# An antibody Fv against a bacterial DUF4878 domain-containing protein

The starting design is an antibody Fv whose heavy chain (HC) and light chain (LC) sit across the strands of a bacterial DUF4878 domain-containing protein, with one loop reaching a neighbouring helix. All structures and binding effects described here come from prediction rather than measurement.

Target: MAIFMNKKTLFLILAFTFLVSSCGGRLPSTTRSQHLIQHYFKKYAKKYPETIYGQNKLKKVEIENREEIRKHFVSVEAYIVLEDGNLRKIYATLEKKSLGWKFFSWEDATGL

Starting design: VH: EVQLVESGGGVVQPGGSLRLSCAASGFTISSYYMSWIRQAPGKGLEWVSGIQRGSGSTYYRDSVKGRFTISRDNSRKTLYLQMNSLRAEDTAVYYCARAFSRYFLRGAFGYWGQGTTVTVSS VL: DIVMTQTPLSLPVTPGEPASISCRSNQDLDNPENQGRFEWYLQKPGQSPRLLIYKVPIQASGVPDRFSGSGAGTDFTLRISRVEAEDVGVYYCMQSLEYPLTFGQGTKVDIK

Numbering runs sequentially along each chain, without an antibody scheme. Binder residues carry HC or LC; unlabelled residues are the target's.

In CDR-H3, HC Tyr103 lies across the strands and HC Leu105 rests on Tyr91. CDR-L1 meets Tyr44, Tyr48 and Trp106, while CDR-L2 covers Arg70, Phe73 and Phe104. Each design is compared with the best so far, the working design, and its swaps are kept only where stated.

## CDR-L1, CDR-L2 and CDR-H2

Design 1 combines LC Pro32Met and LC Glu33Phe. The proline packs against Tyr44 and Tyr48 and makes a backbone hydrogen bond to Trp106, on which the glutamate rests. Following these swaps, the binder is predicted to bind more weakly. The phenylalanine keeps Trp106, but the methionine holds only Tyr44. Losing proline's rigidity may contribute.

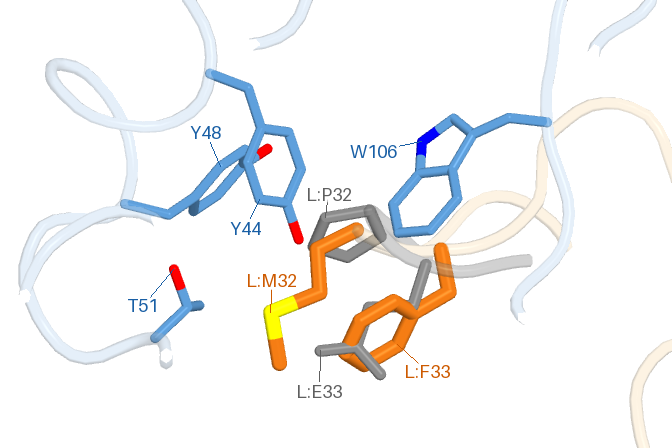
LC Pro32Met and Glu33Phe near Tyr44, Tyr48 and Trp106, with old side chains gray, new ones orange and target residues blue. Dashes in these pictures mark polar contacts in a single prediction; only those that persist from model to model count as bonds in the text.

Design 2 makes HC Ser55Leu and LC Gln59Tyr. The serine grazes Leu112, and the glutamine bonds to Arg70 through both backbone and side chain. Compared with the working design, predicted affinity is about unchanged. The leucine finds no steady partner and the tyrosine keeps just the backbone bond, suggesting that glutamine's side chain is dispensable.

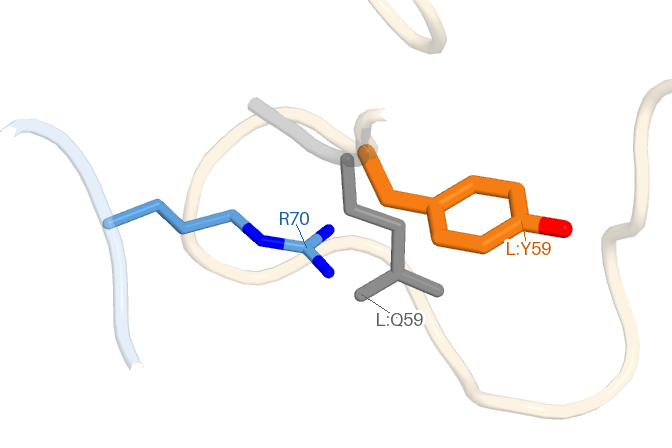
LC Gln59Tyr beside Arg70.

Design 3 pairs LC Glu33Phe with LC Pro57Phe, replacing residues that rest on Trp106 and Phe104, respectively. For this pair, computed binding is lower. Both contacts survive and LC Phe33 adds Tyr44 and Thr51, so the contacts do not explain the drop. LC Glu33Phe has appeared twice, but never alone.

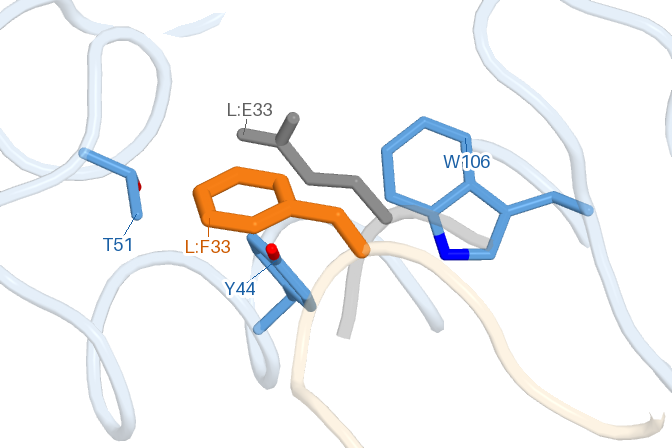
LC Glu33Phe among Tyr44, Thr51 and Trp106.

## CDR-H3 on the strands

Design 4 makes HC Tyr103Leu. The tyrosine hydrogen-bonds to Asn65 and packs on Glu67, Ser75, Glu77 and Tyr91. With leucine in place, the binder is expected to bind far worse. Only the Glu67 and Tyr91 contacts remain, and HC Arg53 now sits near the like-charged Lys89. A broad ring with a polar tip probably suits this largely polar surface better.

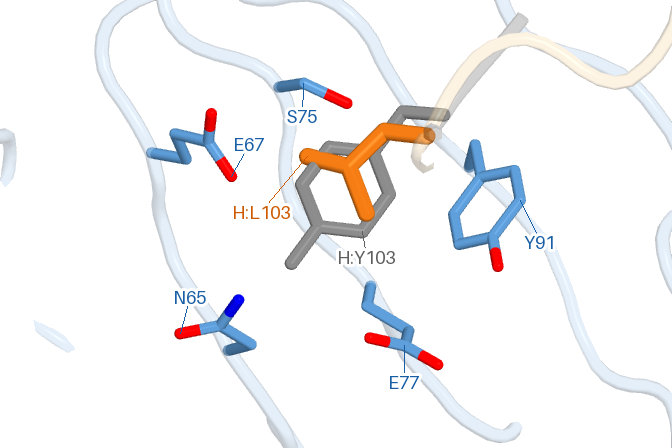
HC Tyr103Leu with Asn65, Glu67, Ser75, Glu77 and Tyr91.

Design 5 makes HC Leu105Thr, where leucine packs on Tyr91, Ala109 and Leu112. In this variant, modelled recognition of the target is better. Threonine keeps Tyr91 and Leu112 and hydrogen-bonds to Glu107 through side chain and backbone, while LC Gln35 gains bonds to the Trp106 backbone. A small hydroxyl-bearing residue seems to satisfy the acid while still packing. This becomes the working design.

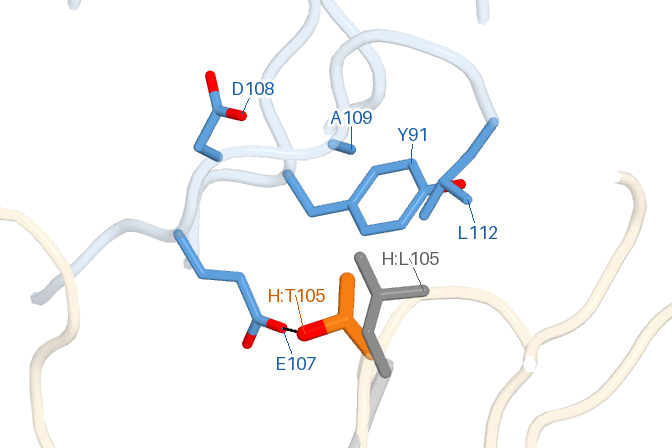
HC Leu105Thr among Tyr91, Glu107, Ala109 and Leu112.

Design 6 makes HC Tyr103Val, replacing the ring that spans Asn65, Glu67, Ser75, Glu77 and Tyr91. Following this swap, predicted binding is weaker. Valine reaches only Ser75 and Tyr91, and HC Thr105 loses its bonds to Glu107. The ring may therefore also help position the loop.

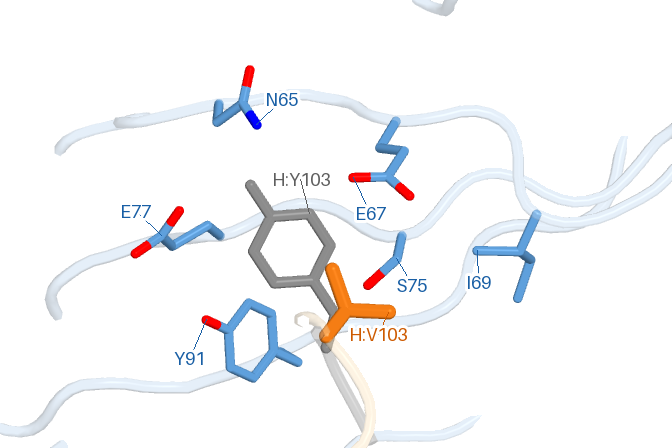
HC Tyr103Val with Asn65, Glu67, Ser75, Glu77 and Tyr91.

Design 7 combines HC Thr105Tyr and LC Asn34Ser. The threonine bonds to Glu107, while the asparagine only brushes Trp106 and Glu107. Against the working design, it shows a large loss of predicted affinity. The serine stays peripheral. The tyrosine bonds to Glu107 and the Asp108 backbone, but its own backbone bond to Glu107 is gone, as is the backbone pairing of LC Gln35 with Trp106. Crowding is plausible, though neither swap is isolated.

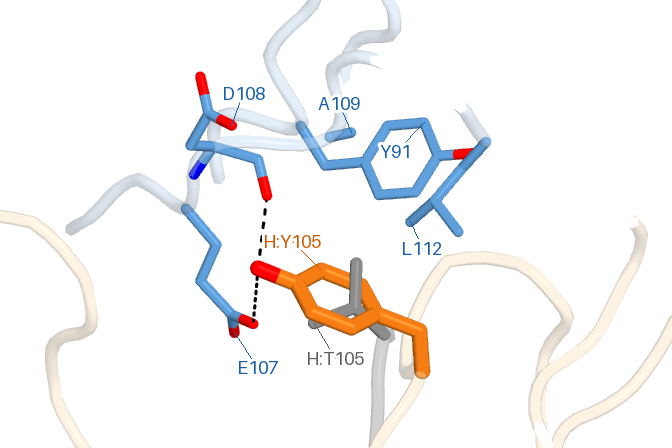
HC Thr105Tyr near Tyr91, Glu107, Asp108 and Leu112.

## CDR-H3 and the light-chain loops

Design 8 makes HC Arg102Tyr and LC Lys55Gly. The arginine scarcely reaches Tyr91; the lysine packs on Phe104, bonds to Ser105 and forms a salt bridge with Glu107. For this pair, computed binding is far lower. The tyrosine gains a bond to Asn65, but glycine only skims Phe104, and CDR-L1 loses bonds to Trp106. Removing the long, charged lysine is the likelier cause.

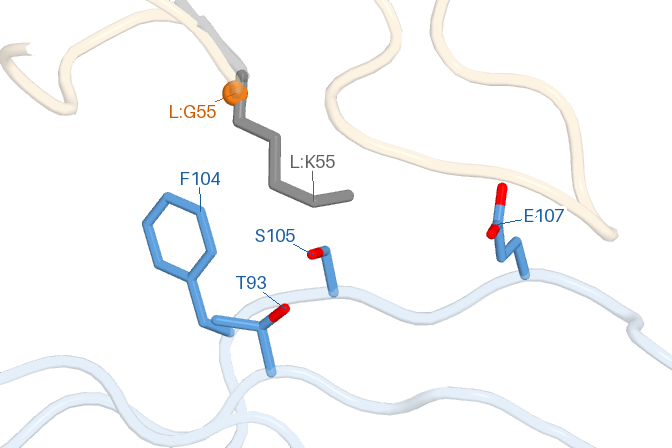
LC Lys55Gly near Phe104, Ser105 and Glu107.

Design 9 joins LC Asn34Ser, at the fringe of Trp106 and Glu107, with LC Ile58Arg, where isoleucine nestles against Arg70, Phe73 and Phe104. With both in place, the binder is expected to bind far worse. No reliable pose emerges, so new contacts cannot be read. A positive charge in a greasy patch beside Arg70 could be unfavorable, but LC Asn34Ser, shared with design 7, also remains suspect.

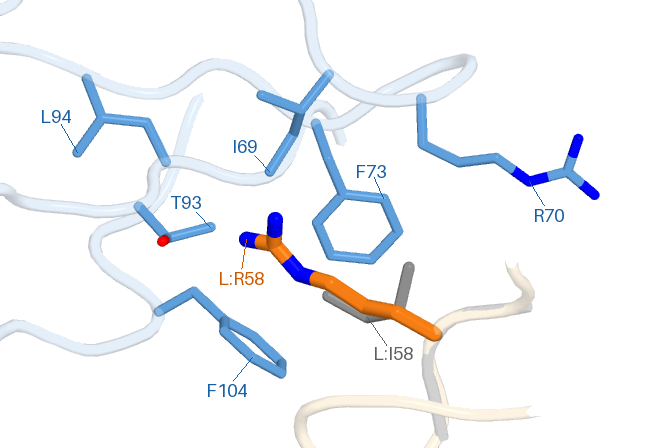
LC Ile58Arg overlaid on the working design's pose, near Arg70, Phe73 and Phe104.

Design 10 makes HC Arg106Pro, at a residue that hardly contacts Glu107. In this variant, modelled recognition is poorer. Proline has no steady target contact, and neighbouring HC Thr105 loses Tyr91 and its bonds to Glu107. Proline's restricted backbone probably bends the loop away from its useful shape.

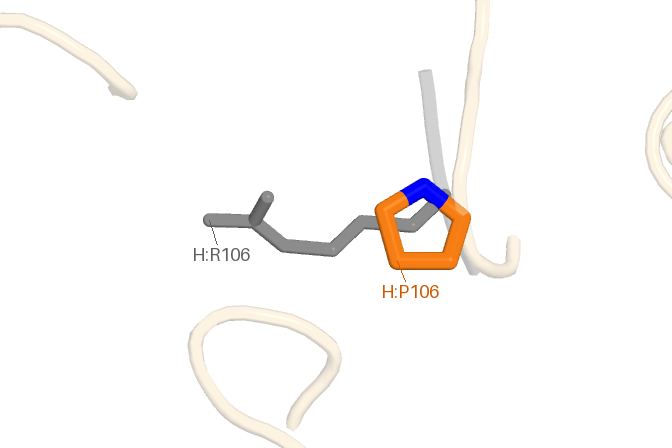
HC Arg106Pro, with no target residue close enough to draw.

Design 11 combines HC Ser101Lys and HC Tyr103His. The serine grazes Glu67 and Ile69, and the tyrosine covers the patch from Asn65 to Tyr91. Following these swaps, predicted binding is much weaker. Lysine forms a salt bridge with Glu67 and histidine bonds to Asn65 and Ser75, but the smaller ring leaves Glu67 and Glu77. New polar bonds apparently cannot replace tyrosine's coverage, although the lysine may also hurt.

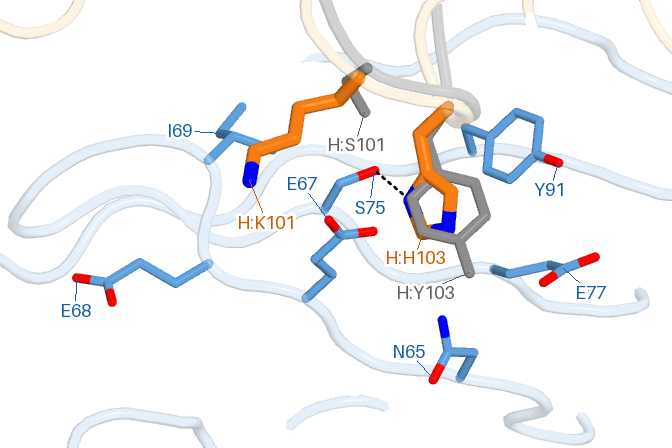
HC Ser101Lys and Tyr103His near Asn65, Glu67, Ser75, Glu77 and Tyr91.

Design 12 makes LC Asn34Tyr and LC Val56Ile. The asparagine brushes Trp106 and Glu107, and the valine has no steady contact. Relative to the working design, predicted affinity rises. Tyrosine packs on Asp108, while isoleucine just reaches Phe104. Both may fill space at the rim, and the credit cannot be divided. Both enter the working design.

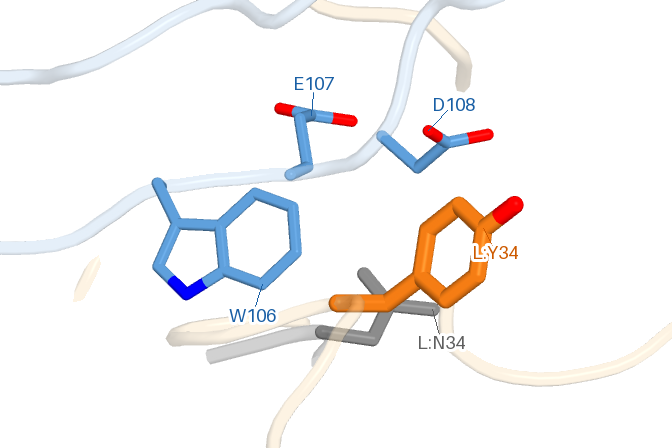
LC Asn34Tyr beside Trp106, Glu107 and Asp108.

Design 13 pairs LC Pro32Gly with LC Ile58Phe. The proline holds Tyr44, Tyr48 and Trp106; the isoleucine holds Arg70, Phe73 and Phe104. For this pair, computed binding is far lower. Phenylalanine keeps its partners and adds Ile69, but glycine retains only glancing contacts, and LC Glu33 loses a backbone bond to Asp108. A slackened CDR-L1 is a reasonable explanation, though the bulkier ring may contribute.

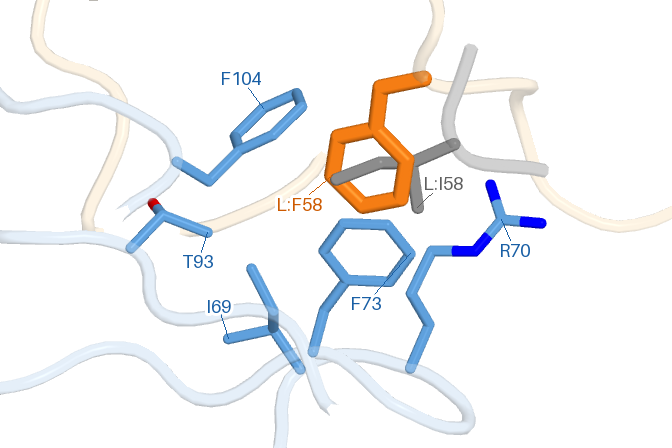
LC Ile58Phe among Ile69, Arg70, Phe73 and Phe104.

## Around Glu67 and Asp108

Design 14 makes HC Phe100Val and HC Ser101Gly. The phenylalanine packs on Ile69, and the serine now bonds to Glu67. With these swaps in place, the binder is expected to bind better. Both direct interactions fade, yet HC Arg102 gains a backbone bond to Glu67, and HC Arg53 packs on Tyr91 and forms a salt bridge with Glu77. Smaller residues may let the heavy chain settle closer. Both swaps join the working design.

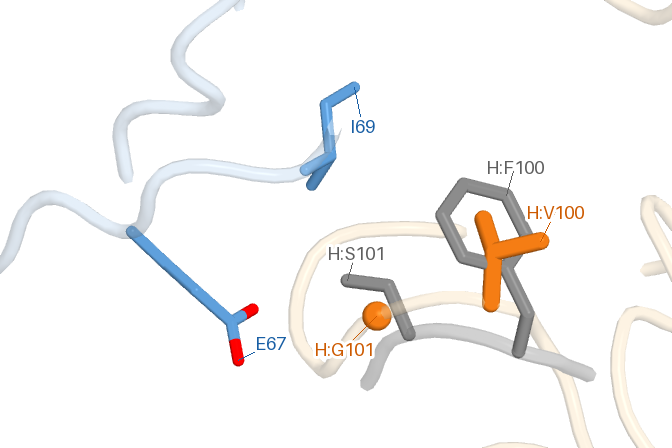
HC Phe100Val and Ser101Gly near Glu67 and Ile69.

Design 15 combines HC Tyr32Ser and LC Tyr34Arg. The first tyrosine skims Glu67; the second packs on Glu107 and Asp108. In this variant, modelled recognition is essentially intact. Serine makes no steady contact, and arginine packs on Glu107 without a salt bridge. A long side chain may suffice at LC 34.

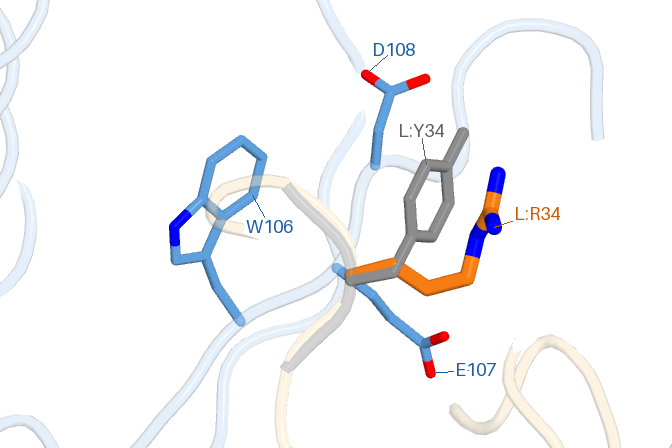
LC Tyr34Arg beside Trp106, Glu107 and Asp108.

Design 16 makes LC Glu33Pro and LC Tyr34Phe. The glutamate rests on Trp106 and pairs backbones with Asp108, while the tyrosine covers Glu107 and Asp108. Following these swaps, predicted binding is much weaker. Proline keeps Trp106 but loses the backbone bond, phenylalanine makes only glancing contact, and LC Pro32 and LC Gln35 lose bonds too. Proline lacks a backbone NH and may distort the loop, though the missing hydroxyl could also matter.

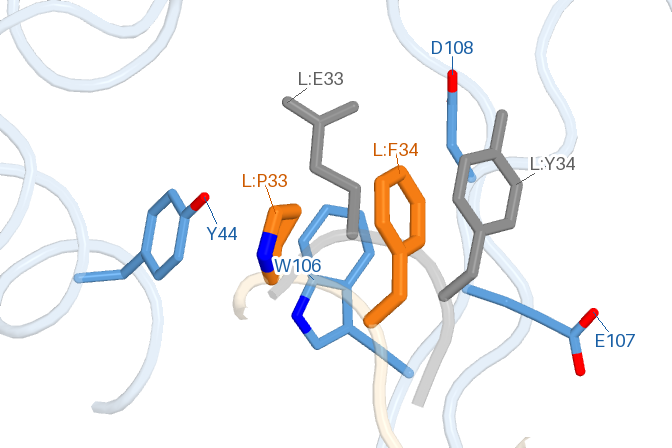
LC Glu33Pro and Tyr34Phe near Tyr44, Trp106, Glu107 and Asp108.

## The whole interface

Design 14 is the best overall, with a confidently modelled interface and far better predicted binding than the start. It carries HC Phe100Val, Ser101Gly and Leu105Thr, plus LC Asn34Tyr and Val56Ile.

Final design: VH: EVQLVESGGGVVQPGGSLRLSCAASGFTISSYYMSWIRQAPGKGLEWVSGIQRGSGSTYYRDSVKGRFTISRDNSRKTLYLQMNSLRAEDTAVYYCARAVGRYFTRGAFGYWGQGTTVTVSS VL: DIVMTQTPLSLPVTPGEPASISCRSNQDLDNPEYQGRFEWYLQKPGQSPRLLIYKIPIQASGVPDRFSGSGAGTDFTLRISRVEAEDVGVYYCMQSLEYPLTFGQGTKVDIK

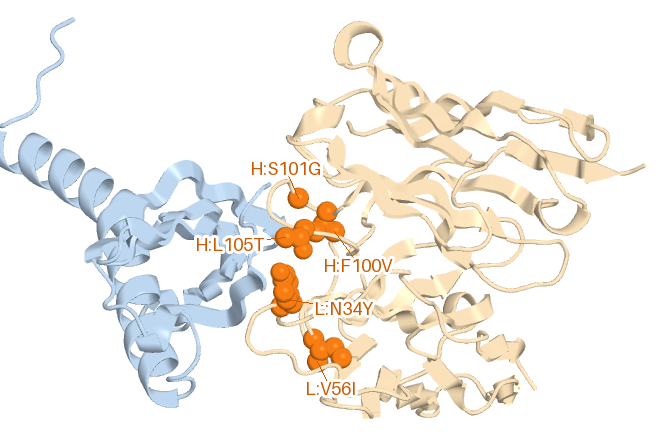
The final complex, with the target pale blue, the binder pale orange and side chains that differ from the start as orange spheres.

On the heavy chain, the predictions favor tyrosine at HC 103 to span the strands and a small hydrogen-bonding residue at HC 105 facing Glu107. They also favor small residues at HC 100 and 101, tested together, with HC Arg53 and HC Arg102 meeting Glu77 and Glu67.

On the light chain, they favor keeping LC Pro32 against the helix and LC Glu33 and LC Gln35 bonded to the backbone of Asp108 and Trp106. A long side chain suits LC 34, with lysine at LC 55 and isoleucine at LC 58 beside Phe73 and Phe104. Most of this evidence comes from paired swaps.

They disfavor shrinking HC Tyr103 and placing proline at HC 106 and, less certainly, proline at LC 33 or bulk at HC 105. Extra contacts tend not to pay when the loops' existing backbone bonds are lost.